# Side-chain changes in a minibinder against a TonB C-terminal domain

This site posed a problem of mixed chemistry. The target, a TonB C-terminal domain-containing protein from Acidithiobacillus, presented nonpolar side chains right beside positively charged arginines. Covering the former excludes water, while taking water from the latter is costly unless something replaces it.

Target sequence: MPPAPVTPPPPTPAPAPPAPVYSGIGAYGSGARSQVKRNLRISAIIKRLHLHGTVVVSFRVSPGGGKAFTVRVVGGTSNPLIRRAALRALSATAFPAYTSTMPNKALTFTVPIEIS

Starting binder, a helical design of 67 residues: SEEEEIEEFFRGLSREDLEDLLEYVELYLKNGPEGISPEQRRFLRLFRRMYPSELRAFRRRRRRARR

Here is the predicted structure of the unmutated complex.
Amino acid sequence: MPPAPVTPPPPTPAPAPPAPVYSGIGAYGSGARSQVKRNLRISAIIKRLHLHGTVVVSFRVSPGGGKAFTVRVVGGTSNPLIRRAALRALSATAFPAYTSTMPNKALTFTVPIEIS
Amino acid sequence: SEEEEIEEFFRGLSREDLEDLLEYVELYLKNGPEGISPEQRRFLRLFRRMYPSELRAFRRRRRRARR
Repeated sequence: MPPAPVTPPPPTPAPAPPAPVYSGIGAYGSGARSQVKRNLRISAIIKRLHLHGTVVVSFRVSPGGGKAFTVRVVGGTSNPLIRRAALRALSATAFPAYTSTMPNKALTFTVPIEIS
Repeated sequence: SEEEEIEEFFRGLSREDLEDLLEYVELYLKNGPEGISPEQRRFLRLFRRMYPSELRAFRRRRRRARR
């Protein structure tokens, strides 16, 4: 009686490819915050009354950069002078294109803007 | 005097600063004085006393814009 052929064990499945790792989102967000802060124009009233505050803004930027969209205030002071200063600075900012280490889709950034 | 200094400050405001102050005063009056210092309260009271017509006109413009 011939020995039955031994079926070789199935090959070990190749490990799944690693998920994409997107680096650079944090650095872009820190840079975006810095760019907005550089565009702050502190009104004479904010200076005269020594007003201080932080505005937390949420906004989206496309991979090609440019102006932010879907802008909203999501936290921080309720002082409208401080909020307006932060929003004006944001609207005056043109963001750079994403780097190759970032996803090719619009991302949402939430950044605190300090006025002091 | 402090009052004269504040009045001189108001006369020196740019148009943009005046519009910002009108909006601040209107929202402040609607929402109450939470977190306001005595200096800030005095400043806003004096503004309201000096510029009642501008404040009324600003409120009228906002109502029309909302229609």

All structures and effects on binding were computed, not measured. Each mutant was made from the baseline, the best binder up to that point, and compared with it. Changed positions always belong to the binder.

## Mutant 1

The changes were L to H at position 27, which lay against target P80, and S to T at position 37, a loop residue without steady target contact. The predicted result was enhanced binding, and both were carried forward.

H27 kept P80 and added target S78, while binder E5 formed a salt bridge with target R48. Histidine may have suited this partly polar patch, but neither change was tested alone.

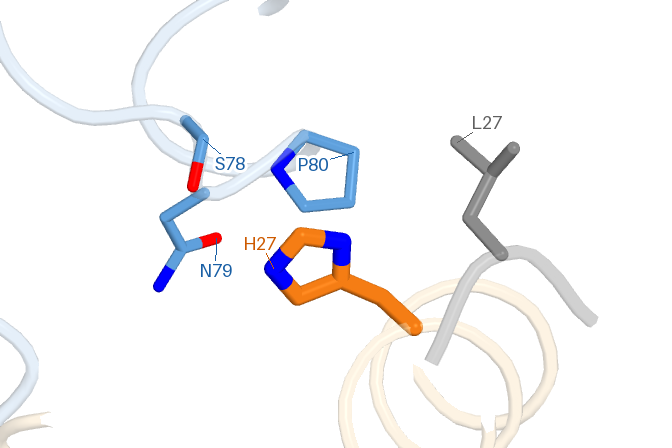
L to H at position 27, with the old side chain in gray, the new one in orange, and target S78, N79 and P80 in blue. In every panel, a dashed line is a polar contact in that particular model; the text counts only contacts that most of the models share.

## Mutant 2

L to A at position 21, next to target I45, came with H to F at position 27, next to target S78 and P80. The prediction was that binding stayed about the same, so the baseline stood.

Both new residues kept those partners. Binder D17 gained target A44, while binder E5 and Y24 lost target R48 and N79, respectively. Touching I45 apparently did not require leucine.

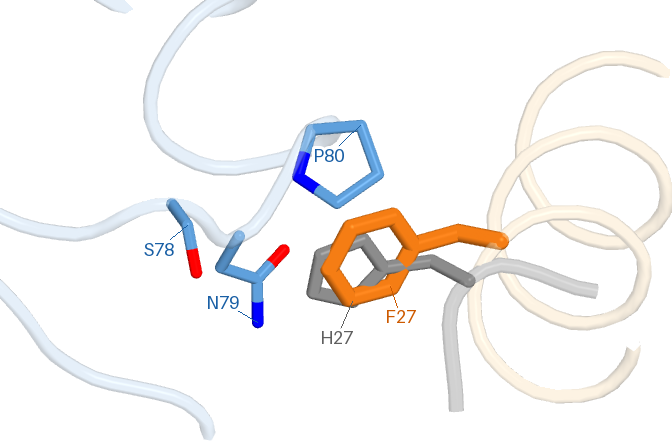
H to F at position 27, with target S78, N79 and P80.

## Mutant 3

H to F at position 27 was made alone, replacing the ring that touched target S78 and P80. Against the baseline, it was predicted to bind about equally and was not kept.

F27 held both contacts and added target N79, suggesting that histidine's polar atoms were dispensable.

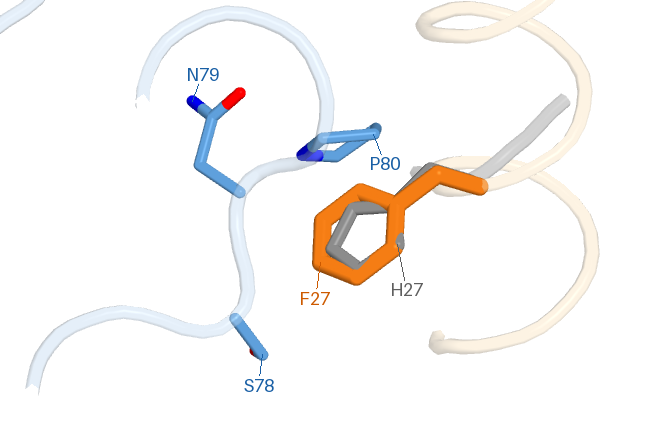
H to F at position 27, beside target S78, N79 and P80.

## Mutant 4

D to L at position 20 removed an acid that touched target L81 and formed a salt bridge with target R84. With this change, binding was expected to be comparable, and the baseline stayed.

L20 lay against both residues, while binder E5 lost target R48 and binder L13 lost target I45. Nonpolar contact may have offset the missing charge pair.

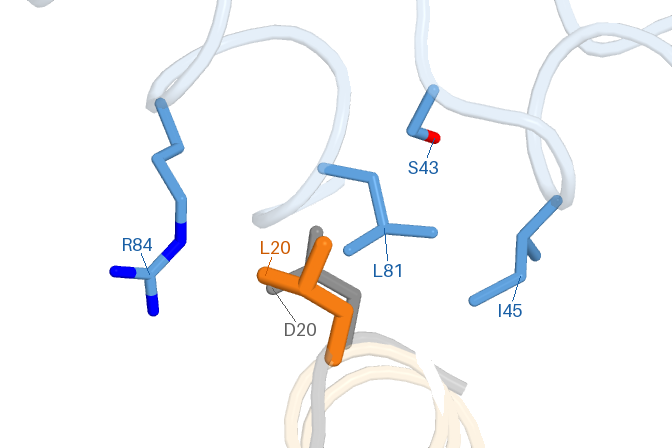
D to L at position 20, with target S43, I45, L81 and R84.

## Mutant 5

E to D at position 16 shortened the acid paired with target R88, and L to F at position 21 enlarged a neighbour of target I45. As modelled, the mutant bound less tightly and was dropped.

F21 still touched I45, but D16 had no steady partner, and binder E5 lost target R48. The missing salt bridges were a plausible cause, though the larger ring could have contributed.

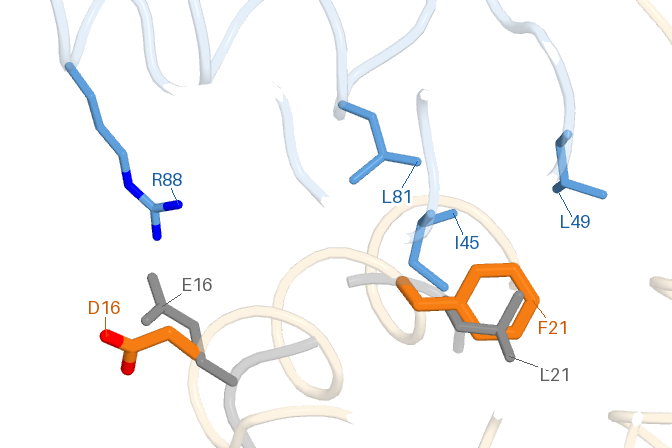
L to F at position 21 and E to D at position 16, with target I45, L49, L81 and R88.

## Mutant 6

The changes were E to L at position 16, the partner of target R88, and Q to A at position 40, which touched target L49 and hydrogen-bonded to its backbone. Impaired binding was predicted, and neither was kept.

L16 made no steady contact, and A40 touched L49 without the hydrogen bond. Binder E5 also lost target R48. Any of these polar losses could have mattered.

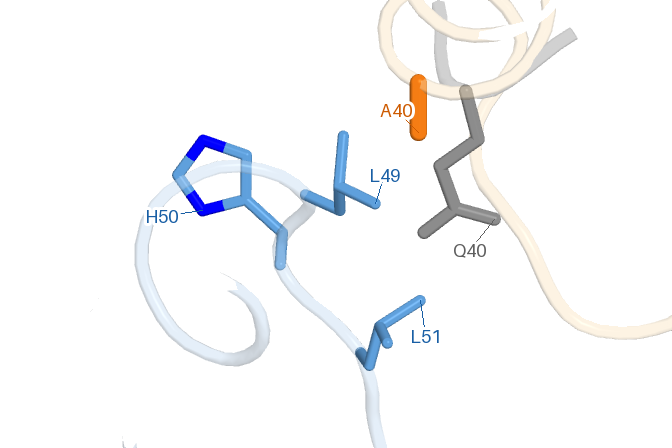
Q to A at position 40, with target L49, H50 and L51.

## Mutant 7

D to E at position 20 lengthened the acid beside target L81 and R84 by one carbon. The prediction was that this strengthened binding, and it entered the baseline.

E20 kept L81 and the R84 salt bridge, hydrogen-bonded to target S43 and reached target I45. The extra length probably let it serve both sides of the site, outweighing the lost bridge from binder E5 to target R48.

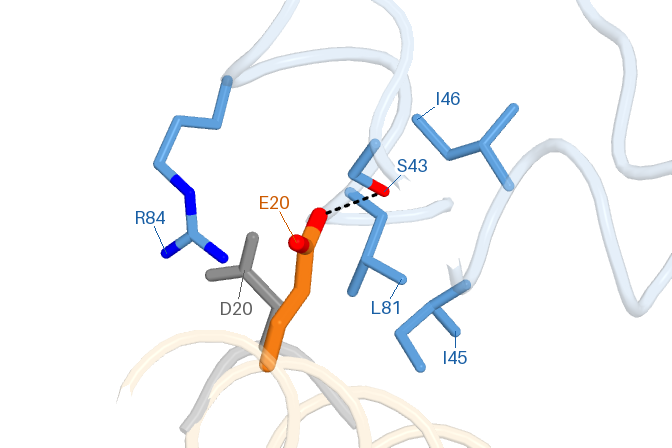
D to E at position 20, with target S43, I45, L81 and R84.

## Mutant 8

Y to F at position 24 took the hydroxyl from a ring lying on target L49, L51 and L81, and E to L at position 39 removed an acid paired with target R48. This was predicted to be a poorer binder than the baseline and was set aside.

F24 kept all three leucines, while L39 only grazed target R48 and H50. The cost could have come from the hydroxyl, the salt bridge or both.

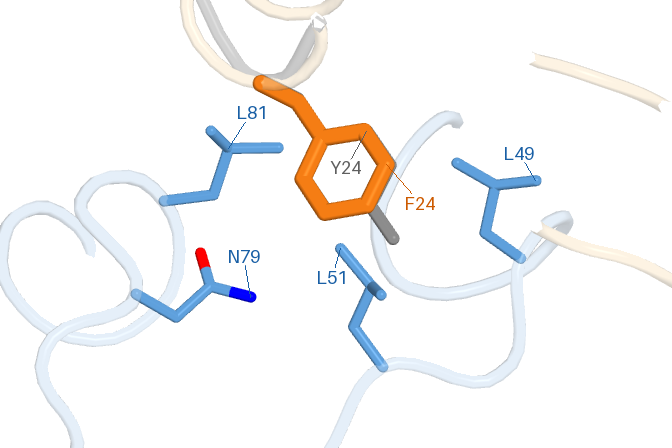
Y to F at position 24, with target L49, L51, N79 and L81.

## Mutant 9

E to I at position 23 came with Y to W at position 24. E23 had touched target P80 and L81 and paired with target R84, and Y24 had covered target L49, L51 and L81. With both changes, binding was expected to be better, and this became the baseline.

I23 and W24 kept those partners, without the salt bridge from position 23. Binder D17 replaced binder E20 against target I45, and binder H27 lost target S78. A branched hydrocarbon and a broader ring may together have buried this nonpolar patch better.

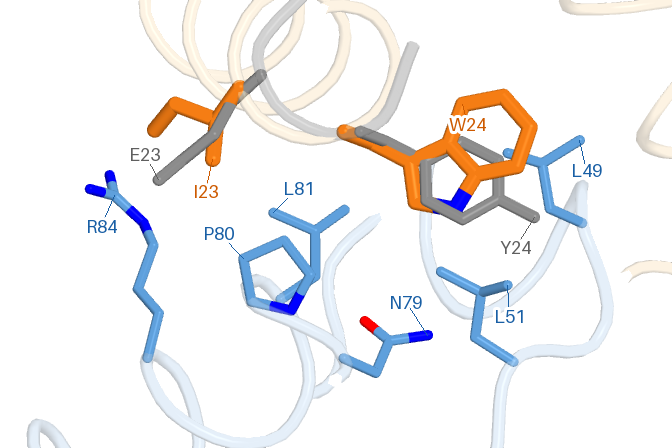
Y to W at position 24 and E to I at position 23, with target L49, L51, P80, L81 and R84.

## Mutant 10

D to G at position 17 removed a side chain touching target I45, and E to D at position 39 shortened the partner of target R48. As modelled, the mutant bound about as tightly and was not adopted.

G17 hardly reached I45, D39 kept the salt bridge, and binder E5 also paired with R48. The D17 contact seemed to contribute little.

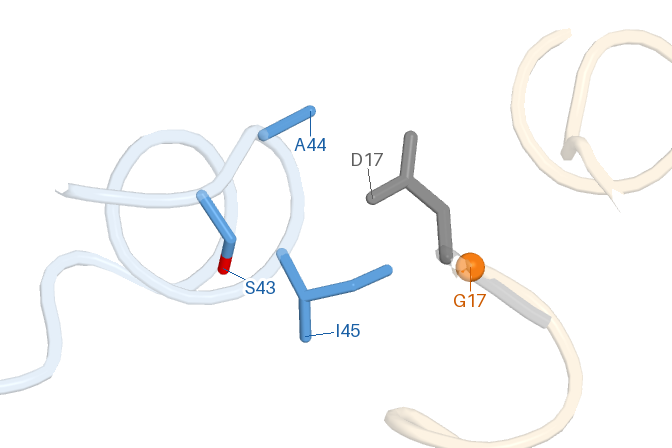
D to G at position 17, with target S43, A44 and I45.

## Mutant 11

The changes were E to D at position 16, paired with target R88, and Q to V at position 40, hydrogen-bonded to the backbone of target L49. A large impairment of binding was predicted, and the baseline stood.

This time D16 bridged target R84 and R88, whereas V40 only brushed target L49 and L51, and several other contacts shifted. Valine's side chain cannot hydrogen-bond, which made position 40 the likelier cause, though it was not isolated.

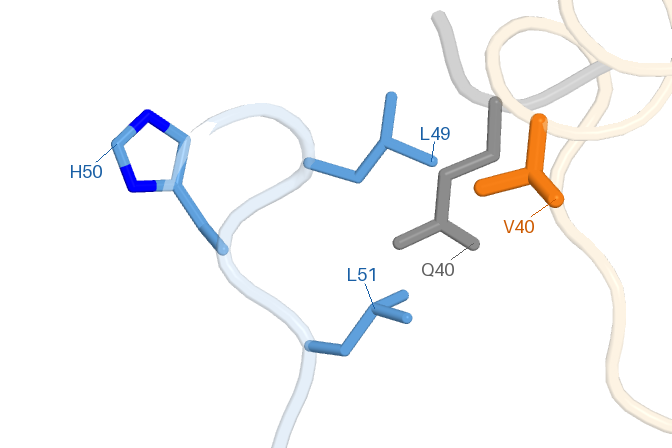
Q to V at position 40, with target L49, H50 and L51.

## Mutant 12

E to R at position 16 reversed the charge facing target R88, and E to D at position 20 shortened the acid engaging target S43, L81, R84 and R88. The prediction was that binding weakened greatly, so both were discarded.

R16 sat near target R41 and R88, and D20 kept both salt bridges but lost the S43 hydrogen bond. Repulsion between like charges probably compounded the shorter reach.

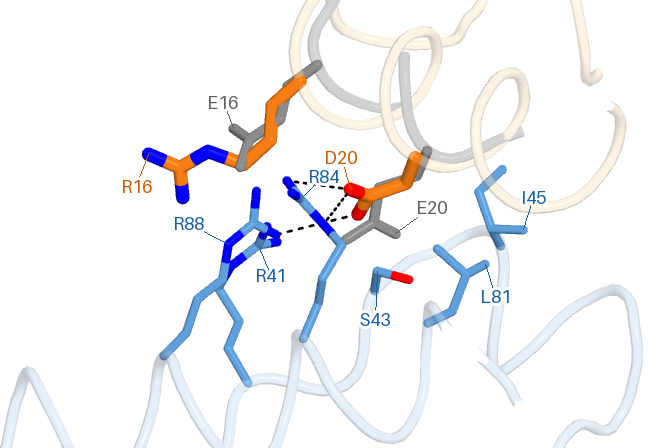
E to D at position 20 and E to R at position 16, with target R41, S43, R84 and R88.

## Mutant 13

I to A at position 23 trimmed the residue covering target P80, L81 and R84, and E to S at position 39 removed the acid paired with target R48. Against the baseline, this was predicted to be a far poorer binder and was not kept.

A23 scarcely reached P80, and S39 had no steady contact. Uncovering the nonpolar patch was a likely cost, possibly alongside the lost salt bridge.

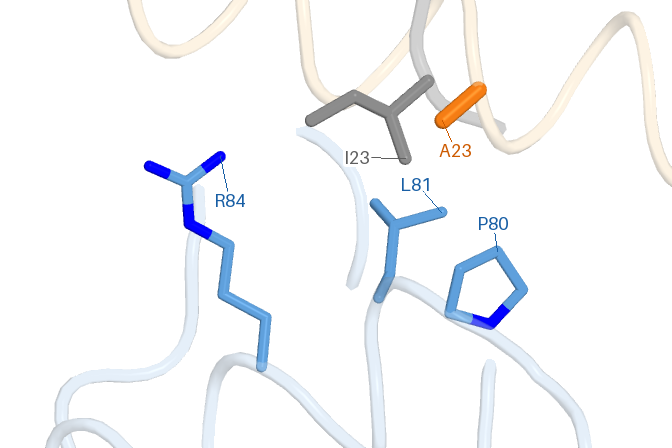
I to A at position 23, with target P80, L81 and R84.

## Mutant 14

E to D at position 20 came with F to D at position 43. E20 had engaged target S43, L81, R84 and R88, and binder F43 had rested on target R48 and L49. With these changes, binding was expected to be much poorer, and the baseline stayed.

D20 lost S43 and R88, while D43 paired with R48 but left L49. The new salt bridge apparently could not make up for these losses.

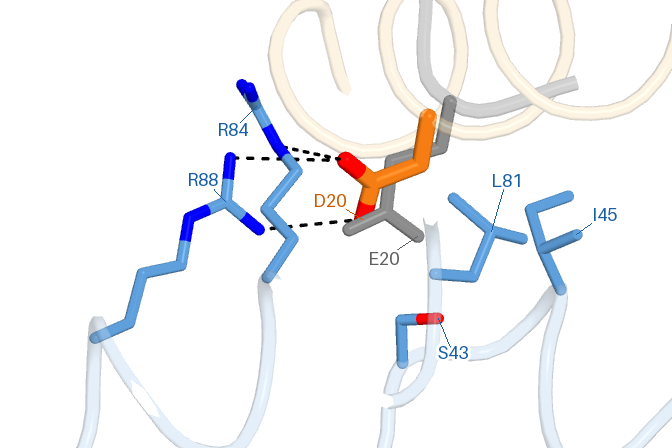
E to D at position 20, with target S43, I45, L81, R84 and R88.

## Mutant 15

L to A at position 21, beside target I45, was combined with E to L at position 39, the partner of target R48. As modelled, the mutant bound more tightly and became the baseline.

A21 still touched I45, and L39 only skimmed target R48 and H50. Binder F9 gained target A44 and binder E20 regained I45, while binder L13 lost I45 and binder F43 lost R48. The helices may have settled differently, but the contacts did not clearly explain the gain, and neither change had helped in its earlier pairing.

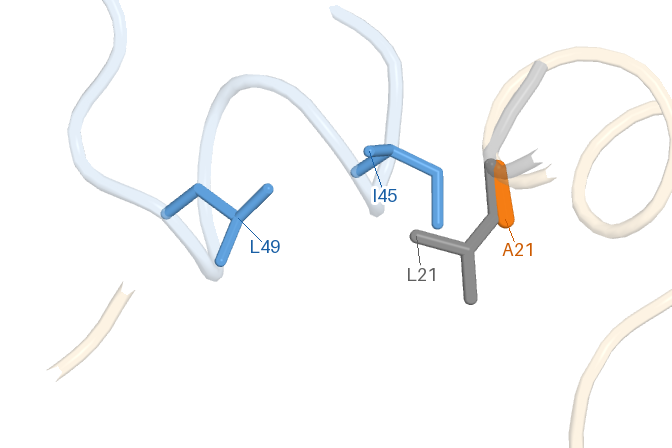
L to A at position 21, with target I45 and L49.

## Mutant 16

The changes were E to I at position 20 and Q to Y at position 40. E20 had bonded to target S43, R84 and R88, and Q40 to the backbone of target L49. Severely impaired binding was predicted, and both were dropped.

The binder could not be placed reliably, so its new contacts were unknown. Replacing two polar anchors at once may have been responsible.

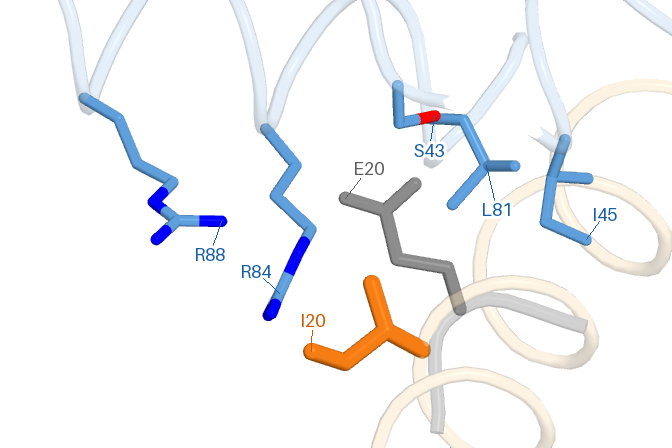
E to I at position 20, laid onto the baseline's pose, with target S43, I45, L81, R84 and R88.

## Mutant 17

I to D at position 6, in faint contact with target R48, came with E to M at position 20, bonded to target S43, R84 and R88. The prediction was that binding weakened, and the baseline stood.

D6 paired with R48, and binder L13 regained target I45. M20 lay against target I45, L81 and R84 without polar bonds, suggesting that length alone could not replace glutamate.

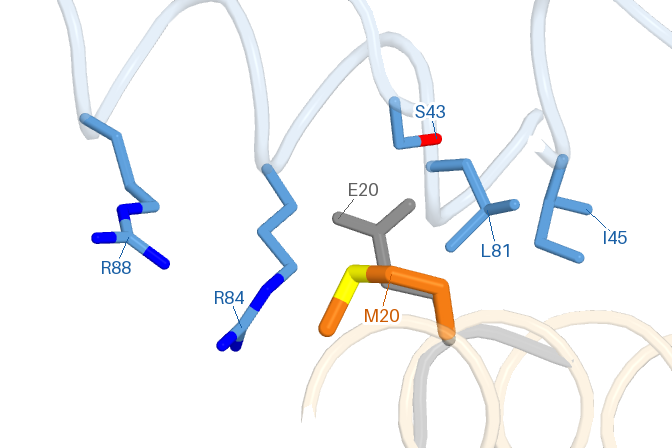
E to M at position 20, with target S43, I45, L81, R84 and R88.

## Mutant 18

Y to H at position 28 and L to E at position 39 altered residues that lightly touched the target, the first at N79 and P80 and the second at R48 and H50. The mutant was predicted to bind about as well as the baseline and was not adopted.

H28 had no steady contact. E39 restored the R48 salt bridge, while binder E20 lost its bridge to target R88, so the effects may have been small or may have cancelled.

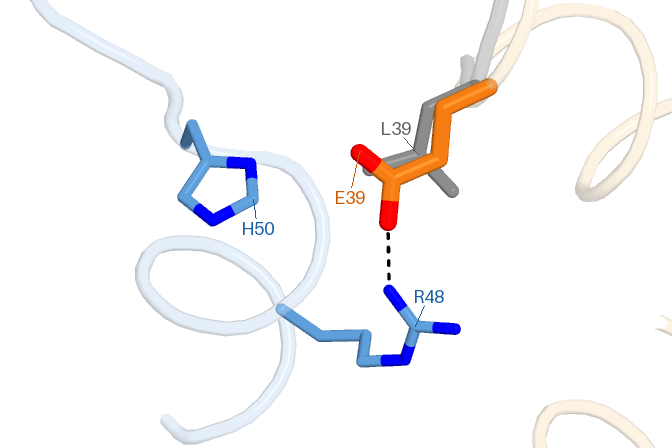
L to E at position 39, with target R48 and H50.

## Mutant 19

H to R at position 27 and F to K at position 43 replaced rings resting on target P80 and L49, respectively. With both changes, binding was expected to be far poorer, and neither was kept.

No dependable bound arrangement emerged. Two added positive charges near an arginine-rich site, together with lost nonpolar cover, offered a plausible reason.

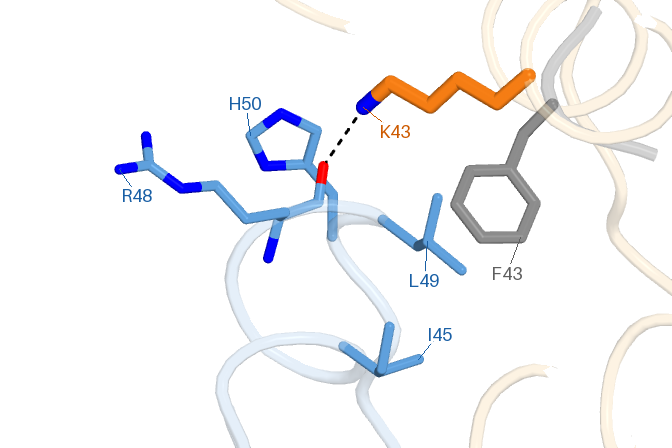
F to K at position 43, with target I45, R48, L49 and H50.

## The resulting design

Mutant 15 was the best overall and was predicted to bind far better than the start, with a confidently modelled interface. It differed from the starting binder by carrying E20, A21, I23, W24, H27, T37 and L39.

Final sequence: SEEEEIEEFFRGLSREDLEEALIWVEHYLKNGPEGITPLQRRFLRLFRRMYPSELRAFRRRRRRARR

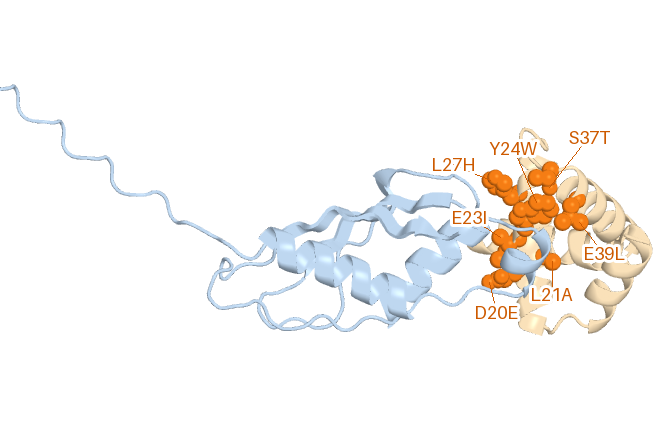
The final complex, with the target in pale blue, the binder in pale orange and the side chains that differ from the start as orange spheres.

## What this target wanted from a binder

The predictions favored glutamate at binder positions 16 and 20. E16 paired with target R88, and E20 reached target S43, R84 and R88 together. D to E at position 20 was the only gain traced to a single change.

They also favored substantial nonpolar cover, with binder I23 over target P80 and L81, binder W24 over target L49, L51 and L81, and binder F43 on target L49. Binder F9, never varied, covered target A44, I45 and R48, and binder Q40 supplied a hydrogen bond to the target L49 backbone. Alanine sufficed at position 21, histidine or phenylalanine served at position 27, and position 39 did not need an acid.

The predictions argued against adding positive charge, shortening or neutralizing E16 or E20, shrinking I23, replacing Q40 and putting a charge in place of F43. Each of these warnings came from paired changes, so the individual costs remained uncertain.